Designing a minibinder against the UPF0102 protein OZSIB_0600

A tryptophan on a helix marked one side of this site on OZSIB_0600, a UPF0102 protein from the bacterial candidate phyla. Histidines lay nearby, and arginines lined a neighbouring strand and helix.

Target sequence: MTKTRQSLGRRGEELAAALLEGKGMVILGRNVRTRYGELDLVARDGDTVVFVEVRSRTQTAHGDPLETVSRAKQGRVTRMARWYLAAHHLPADTYCRFDVVGVVFAPGCPPQVTHVVNAFWA

Starting binder, 89 residues: MIRFEVRAAAPAEALRDILESVREPDGIVILEVDPEPAPYGDYALARIRFAEDLSDDEVDERADALADRLMEEFDARGLELDHLVEQRQ

Predicted structure:
């Protein structure tokens, strides 16, 4: 028996990763767990390290998956970016950015995948 | 098969010893443990997987629990876990 146990979040992450790869980005890590928090995806776009948040919902849920990132979340991502550069021995001047990918699932329709480049400060 | 990279600010032997201490309780297989080369010789990397075939939700739960336990074990020894990262193969 093959169980399809993929959660909405993991399905969204797979669609996001495929979209980013289709744009020529390289996925460096998934579901990164650190003492500073978690990241859904880490990718490379040329020389830029890109931290990606994936937001998944069904069409019946309220709210825009691309809503602005809170100041508290921005602070956590900034700390995780600093940690990532140090942990991976990257130069201090490595460009980093934060992207958001929104995924909306609807019955009978292909999922809608939207990529917002540089969703807050660089 | 989902694999994980474990990175720690620790000698490779310390990382291996900690991973061995959680091997049975957390049901992991240690695939390799290596020191990072200079100038980053204060760090070590390991590759692990769960022994069982797990659904995505089970992997997520077990990885969260494993990360928490590893952080506790490293902290107790004055060492630091850098990350537990899922690797897709």
């Amino acid at each position: 028996m093959t169980k399809t146990r993929q959660s909405l979040g993991r399905r969204g992450e797979e669609l996001a990763a495929a979209l980013l790869e289709g744009k020529g980005m390289v996925i460096l890590g998934r579901n990164v767990r650190t003492r500073y928090g978690e990241l859904d995806l880490v990718a490379r776009d040329g020389d830029t390290v890109v931290f990606v948040e994936v937001r998944s919902r069904t069409q019946t849920a309220h709210g825009d998956p691309l809503e602005t990132v809170s100041r508290a979340k921005q602070g956590r991502v900034t700390r995780m970016a600093r940690w990532y550069l140090a942990a991976h021995h990257l130069p201090a001047d490595t460009y980093c950015r934060f992207d958001v990918v929104g995924v909306v699932f609807a019955p009978g329709c292909p999922p809608q995948v939207t990529h917002v480049v540089n969703a807050f400060w660089a | 098969m989902i694999r994980f990279e474990v990175r720690a600010a620790a000698p490779a032997e310390a990382l291996r010893d900690i991973l061995e201490s959680v091997r049975e309780p957390d049901g992991i297989v240690i695939l390799e443990v290596d020191p990072e080369p200079a100038p980053y010789g204060d760090y070590a990397l390991a590759r692990i997987r769960f022994a069982e075939d797990l659904s995505d939700d089970e992997v997520d739960e077990r990885a969260d629990a494993l990360a928490d336990r590893l952080m506790e074990e490293f902290d107790a020894r004055g060492l630091e876990l850098d990350h537990l990262v899922e690797q897709r193969q």

All structures and binding changes were computed, and none was measured in the laboratory. In the starting model, the binder's fourth strand paired with the target backbone at R30 and R33, while its second helix faced target R10, R33 and R35. Each design altered the parent, the best binder up to that point.

1. A38->G lowered predicted binding. Binder A38 sat in a loop with no steady target contact, and the variant could not be placed reliably, so contacts did not explain the decline. Glycine may have loosened the loop. The parent was kept.

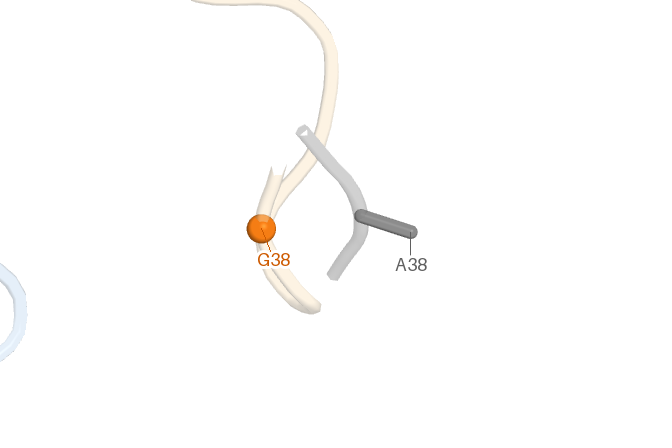
A38->G, with no target residue near enough to draw; close-ups show old side chains in gray, new ones in orange and target residues in blue. The close-ups each come from a single predicted structure, whose polar contacts are dashed; the text counts only contacts that most of the models share.

2. E86->D probably had little effect on binding, according to the model, and was not adopted. On the fourth strand, E86 formed a salt bridge with target R10 and hydrogen bonds with N31 and the R30 backbone. Aspartate preserved these and added a bridge to R33, suggesting that either acid suited this basic patch.

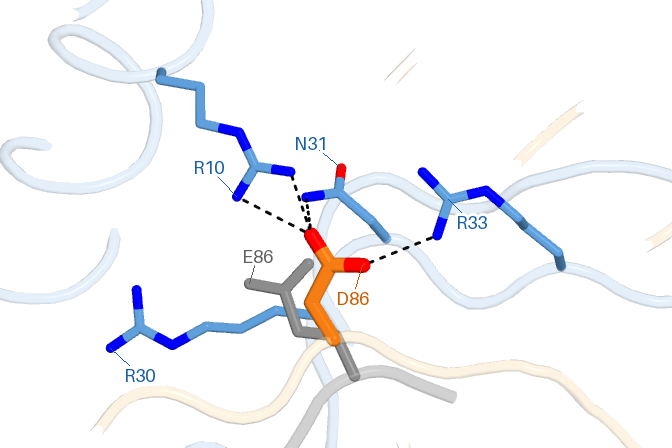
E86->D with target R10, R30, N31 and R33.

3. A63->Q with D64->W was predicted to be unfavorable and was discarded. On the second helix, A63 had grazed target R33 and D64 had formed a salt bridge with it. The variant had no dependable pose. Lost charge or added bulk could have been responsible.

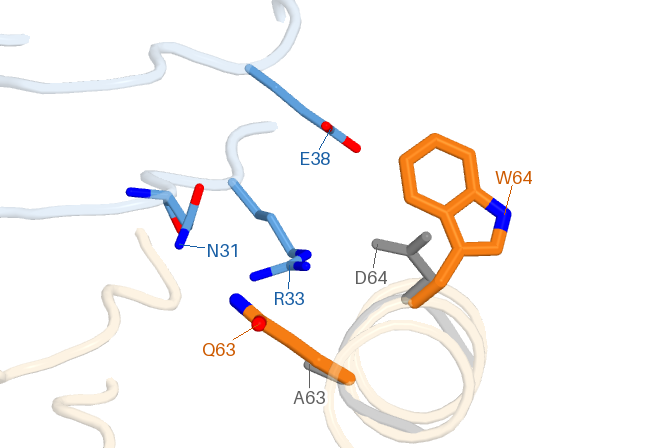
D64->W and A63->Q, laid onto the parent's pose, with target N31, R33 and E38.

4. With D64->E alone, computed binding went down, and the parent stood. D64 bridged to target R33 while lying close to the like-charged E38. No reliable pose emerged for glutamate, but because the charge was unchanged, the result suggested that side-chain reach mattered here.

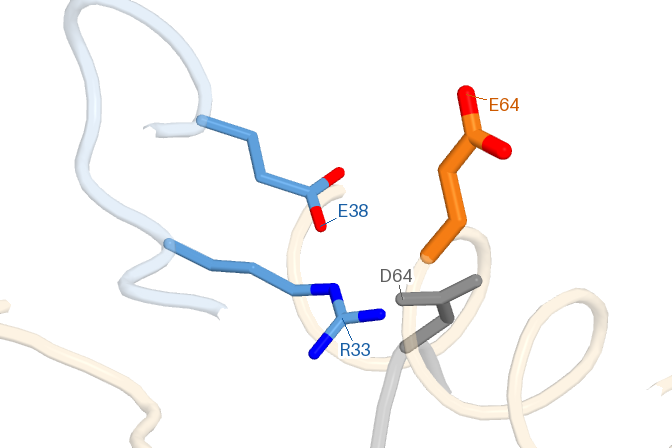
D64->E with target R33 and E38.

5. The R88->I variant was expected to bind on par with the parent and was not retained. R88, in the binder's terminal loop, rested against target R30 despite their shared charge. Isoleucine removed that potential repulsion, but its pose was too uncertain to interpret.

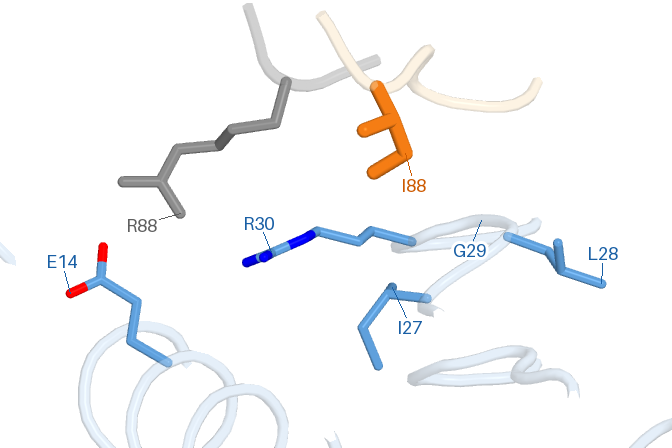
R88->I with target E14, I27, L28, G29 and R30.

6. D56->F with E86->S placed the design below the parent in predicted binding, and both were dropped. D56, on the second helix, had lain against target Q6 and R10, and E86 had bridged to R10. Removing both acids plausibly left that arginine less well matched, although no trustworthy pose was available to show this.

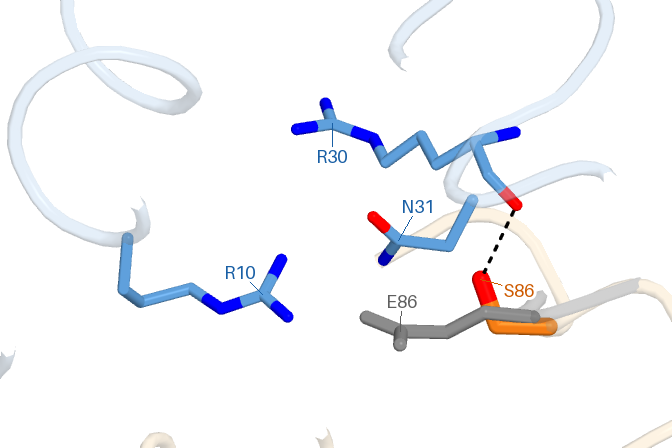
E86->S with target R10, R30 and N31.

7. D82->L raised predicted binding greatly, and this design became the parent. On the fourth strand, aspartate had pressed a charge against target W83. Leucine contacted both W83 and A87, and its backbone hydrogen-bonded to W83. Binder E80 also settled against the tryptophan, while H83 moved from it to target V32 and H88. A nonpolar side chain probably suited this surface because, unlike a carboxylate, it cost little to remove from water.

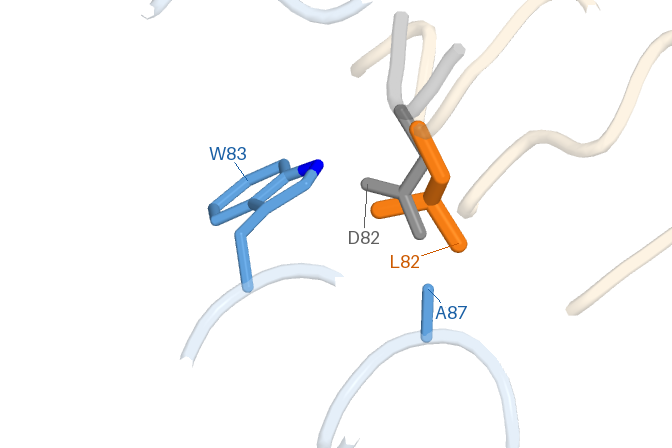
D82->L with target W83 and A87.

8. Y43->Q with D56->S was modelled as sharply diminishing binding and was rejected. On the third strand, Y43 had lain against target H89, whereas glutamine hydrogen-bonded to the backbone of target A87. Serine scarcely reached target R10, which D56 had contacted. Binder E80 also lost its bridge to R35, and L82 its hydrogen bond to W83. The loss could not be assigned to either substitution.

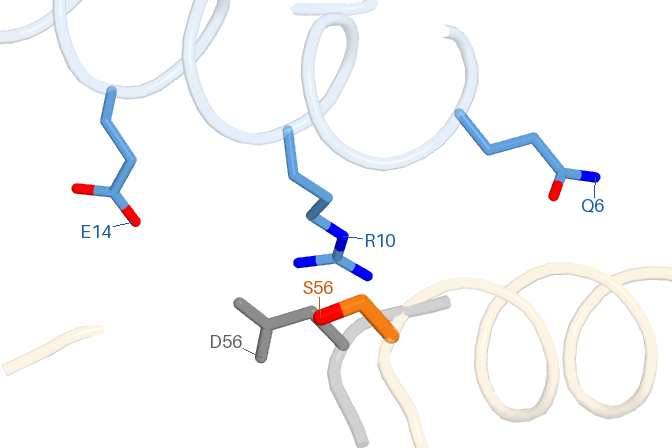
D56->S with target Q6, R10 and E14.

9. E80->D with R88->Q was computed to be strongly unfavorable and was not carried forward. E80, on the fourth strand, had bridged to target R35 and touched W83; the shorter aspartate only brushed R35. Glutamine hydrogen-bonded to target R30 but gave up the bridge that R88 made to E14 in this parent. Either missing ion pair could have contributed.

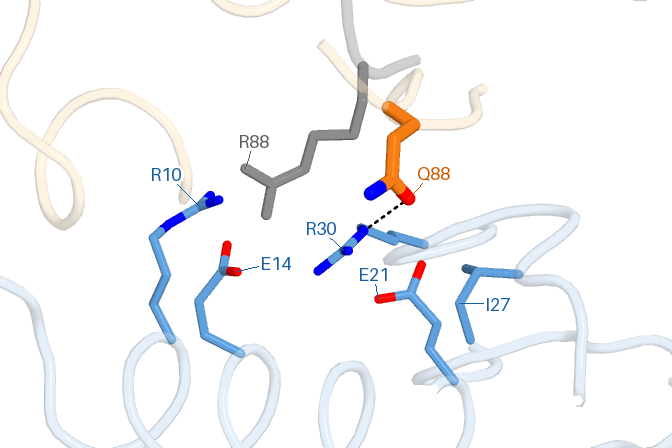
R88->Q with target R10, E14, E21, I27 and R30.

10. With R7->I and Y40->W, predicted binding fell, so the parent remained. R7, on the first strand, had touched target A87 and H88, but isoleucine kept only A87. Loop residue Y40 had rested on target H89, whereas tryptophan lay against R82, L85, A86 and A92. The pose shifted, and its new contacts apparently did not repay those lost, including binder Y43 with H89 and E80 with W83.

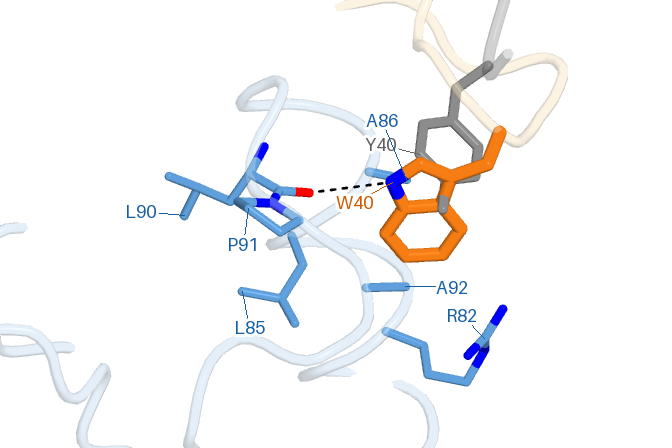
Y40->W, with the old binder laid onto the new pose, beside target R82, L85, A86, L90, P91 and A92.

11. The Y40->F variant was expected to bind more weakly than the parent and was set aside. Tyrosine had contacted target H89, while phenylalanine found no consistent partner. Since the two differ only by a hydroxyl, that group may have helped to hold the ring in place.

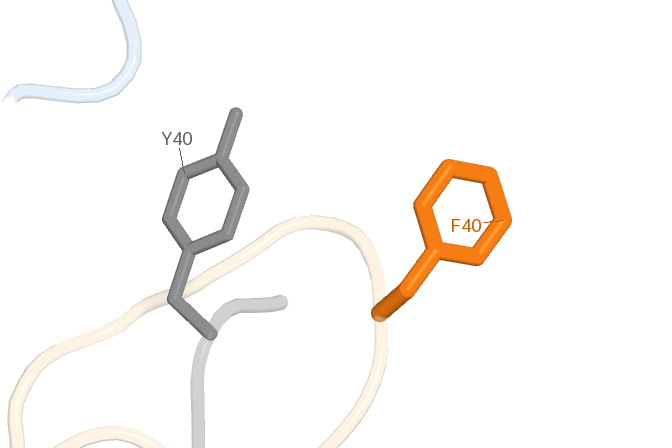
Y40->F, with the old binder laid onto the new pose and no target residue close enough to draw.

12. E80->L with L82->V put predicted binding far below that of the parent, which was kept. Leucine could not replace the salt bridge from E80 to target R35, and valine offered less reach than L82 had used to cover W83 and A87. Both explanations remained tentative without a reliable pose.

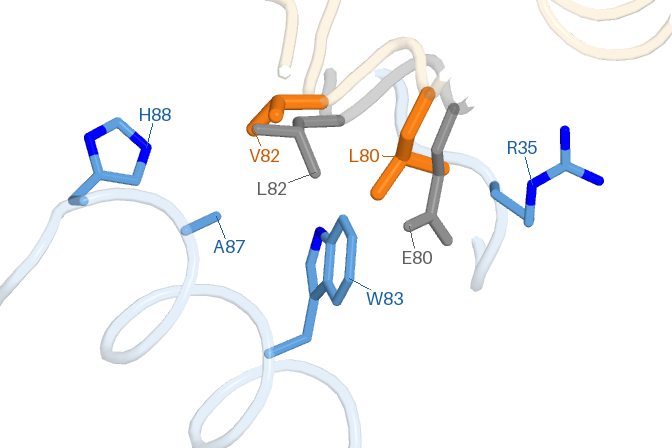
L82->V and E80->L with target R35, W83, A87 and H88.

13. D60->S with A67->F increased predicted binding, giving a new parent. Both lay on the second helix. D60 had made a salt bridge to target R10 and a backbone hydrogen bond to R33; serine made only a hydrogen bond to R10. Phenylalanine extended the contact of A67 with target R33 to include T34, which binder M71 no longer touched. The ring may have supplied useful packing, but neither substitution was tested alone.

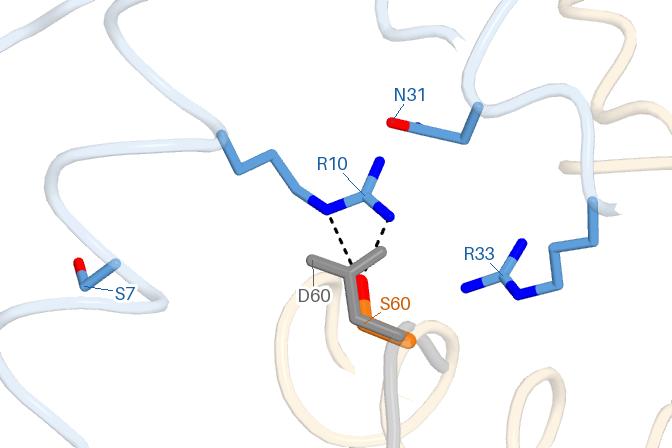
D60->S with target S7, R10, N31 and R33.

14. Y43->N with M71->E probably weakened binding severely, according to the model, and was discarded. Asparagine hardly reached target H89, where tyrosine had rested. On the second helix, glutamate touched target R35 as methionine had, but formed no salt bridge. Binder R7 also lost its hold on H88. The missing ring was a plausible cause, though not an isolated one.

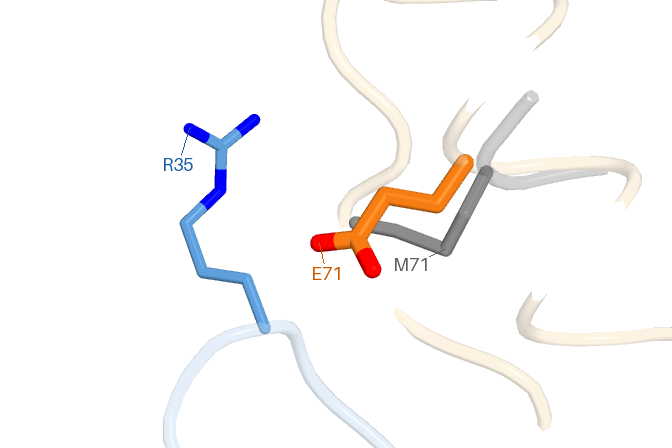
M71->E with target R35.

15. E86->Q was predicted to be unfavorable and was not kept. The amide preserved backbone pairing with target R30, but reduced the R10 salt bridge to a hydrogen bond and lost the bond to N31. Binder S60 also let go of R10. Given the tolerance of aspartate in design 2, charge appeared more important here than length.

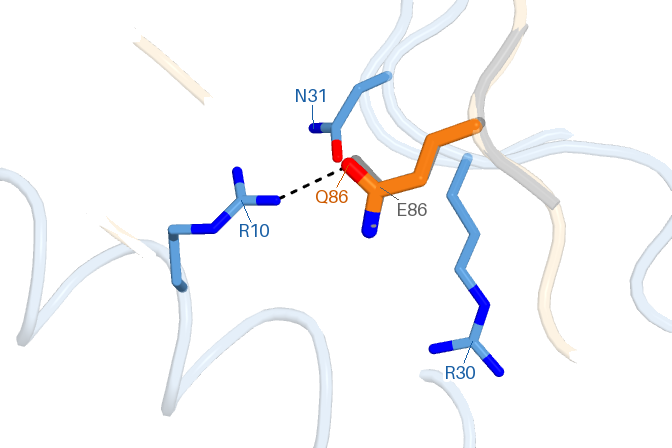
E86->Q with target R10, R30 and N31.

16. With Y40->D and S60->D, computed binding dropped steeply, and the parent was retained. D60 regained its salt bridge to target R10, but D40 made only glancing contact with H89. Binder E36 and L82 lost their hydrogen bonds to target H89 and W83, respectively. Because Y40 changed too, this did not establish that serine was preferable at position 60.

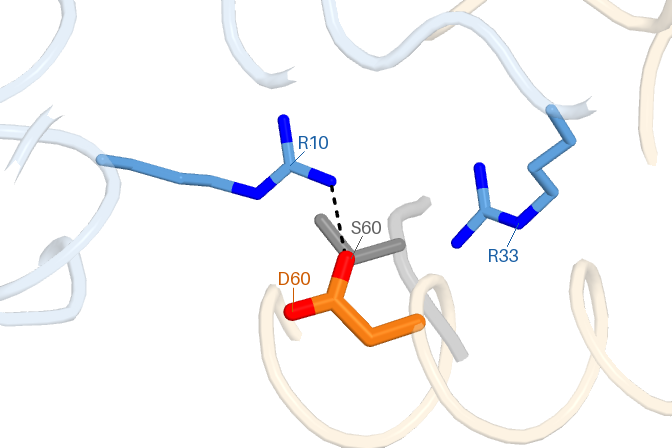
S60->D with target R10 and R33.

17. The L81->Y variant was expected to bind less tightly than the parent and was rejected. On the fourth strand, leucine had only skimmed target W83, whereas tyrosine lay against both W83 and Y36. Backbone hydrogen bonds to target R33 and R35 appeared, but binder L82 lost its packing against W83, and E36 and Y40 lost H89. The larger ring seemed to displace more useful contacts than it supplied.

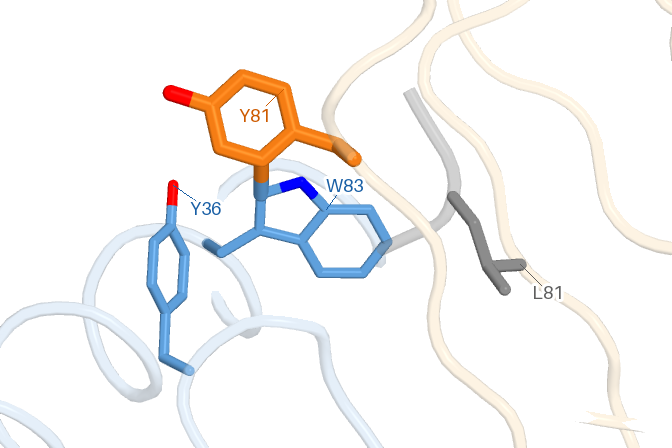
L81->Y, with the old binder laid onto the new pose, beside target Y36 and W83.

18. H83->L ranked above the parent in predicted binding and was adopted. Binder H83, on the fourth strand, had touched target V32 and H88; leucine instead nestled against T34, Y84 and A87. Although binder R7 lost contact with A87, and D56 a backbone hydrogen bond to R10, the leucine probably improved the fit by extending the nonpolar patch beside L82.

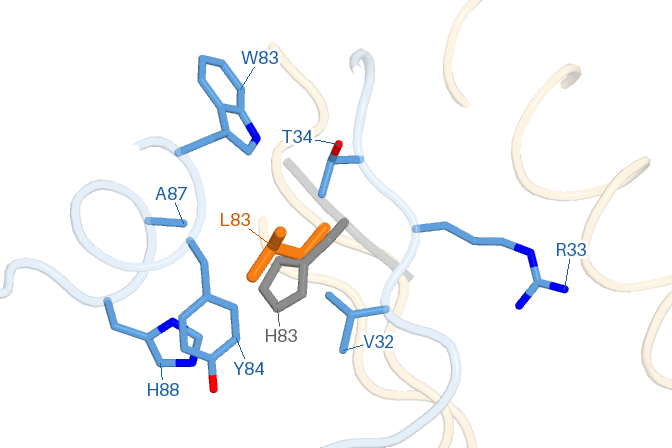
H83->L with target V32, R33, T34, W83, Y84, A87 and H88.

Design 18 was the best overall. It carried D60->S, A67->F, D82->L and H83->L, had a confidently modelled interface, and was predicted to bind far better than the starting design.

Final binder: MIRFEVRAAAPAEALRDILESVREPDGIVILEVDPEPAPYGDYALARIRFAEDLSDDEVSERADALFDRLMEEFDARGLELLLLVEQRQ

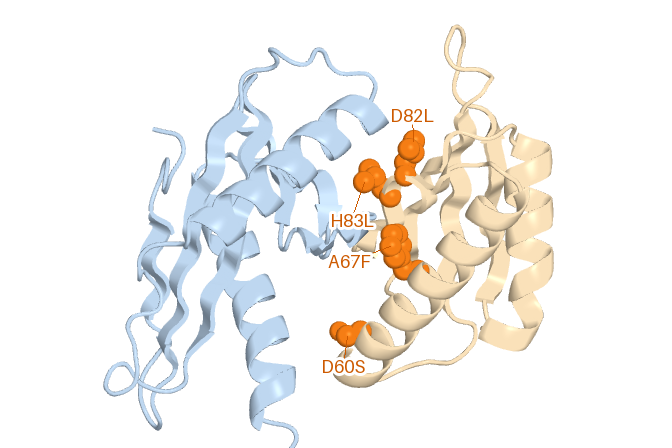
The final complex, with the target in pale blue, the binder in pale orange and side chains differing from the start as orange spheres.

The predictions favored a binder whose fourth strand paired with the target backbone through L84 and E86 and presented leucines at positions 82 and 83 to the surface around target W83, Y84 and A87. Around this nonpolar patch they favored acids facing the target's arginines: aspartate at binder position 64 for R33, glutamate or aspartate at 86 for R10 and, on evidence from paired substitutions only, glutamate at 80 for R35. Tyrosine was preferred at binder position 40 beside target H89, and probably at 43 as well. S60 and F67 were supported only as a pair.

The changes to avoid, by these predictions, were a return to aspartate at binder position 82, a neutral amide at 86, a longer acid at 64, tyrosine at 81, glycine at 38 and loss of the hydroxyl at 40. Added contacts were not enough in themselves, particularly when they came at the expense of existing ones with target W83 and H89.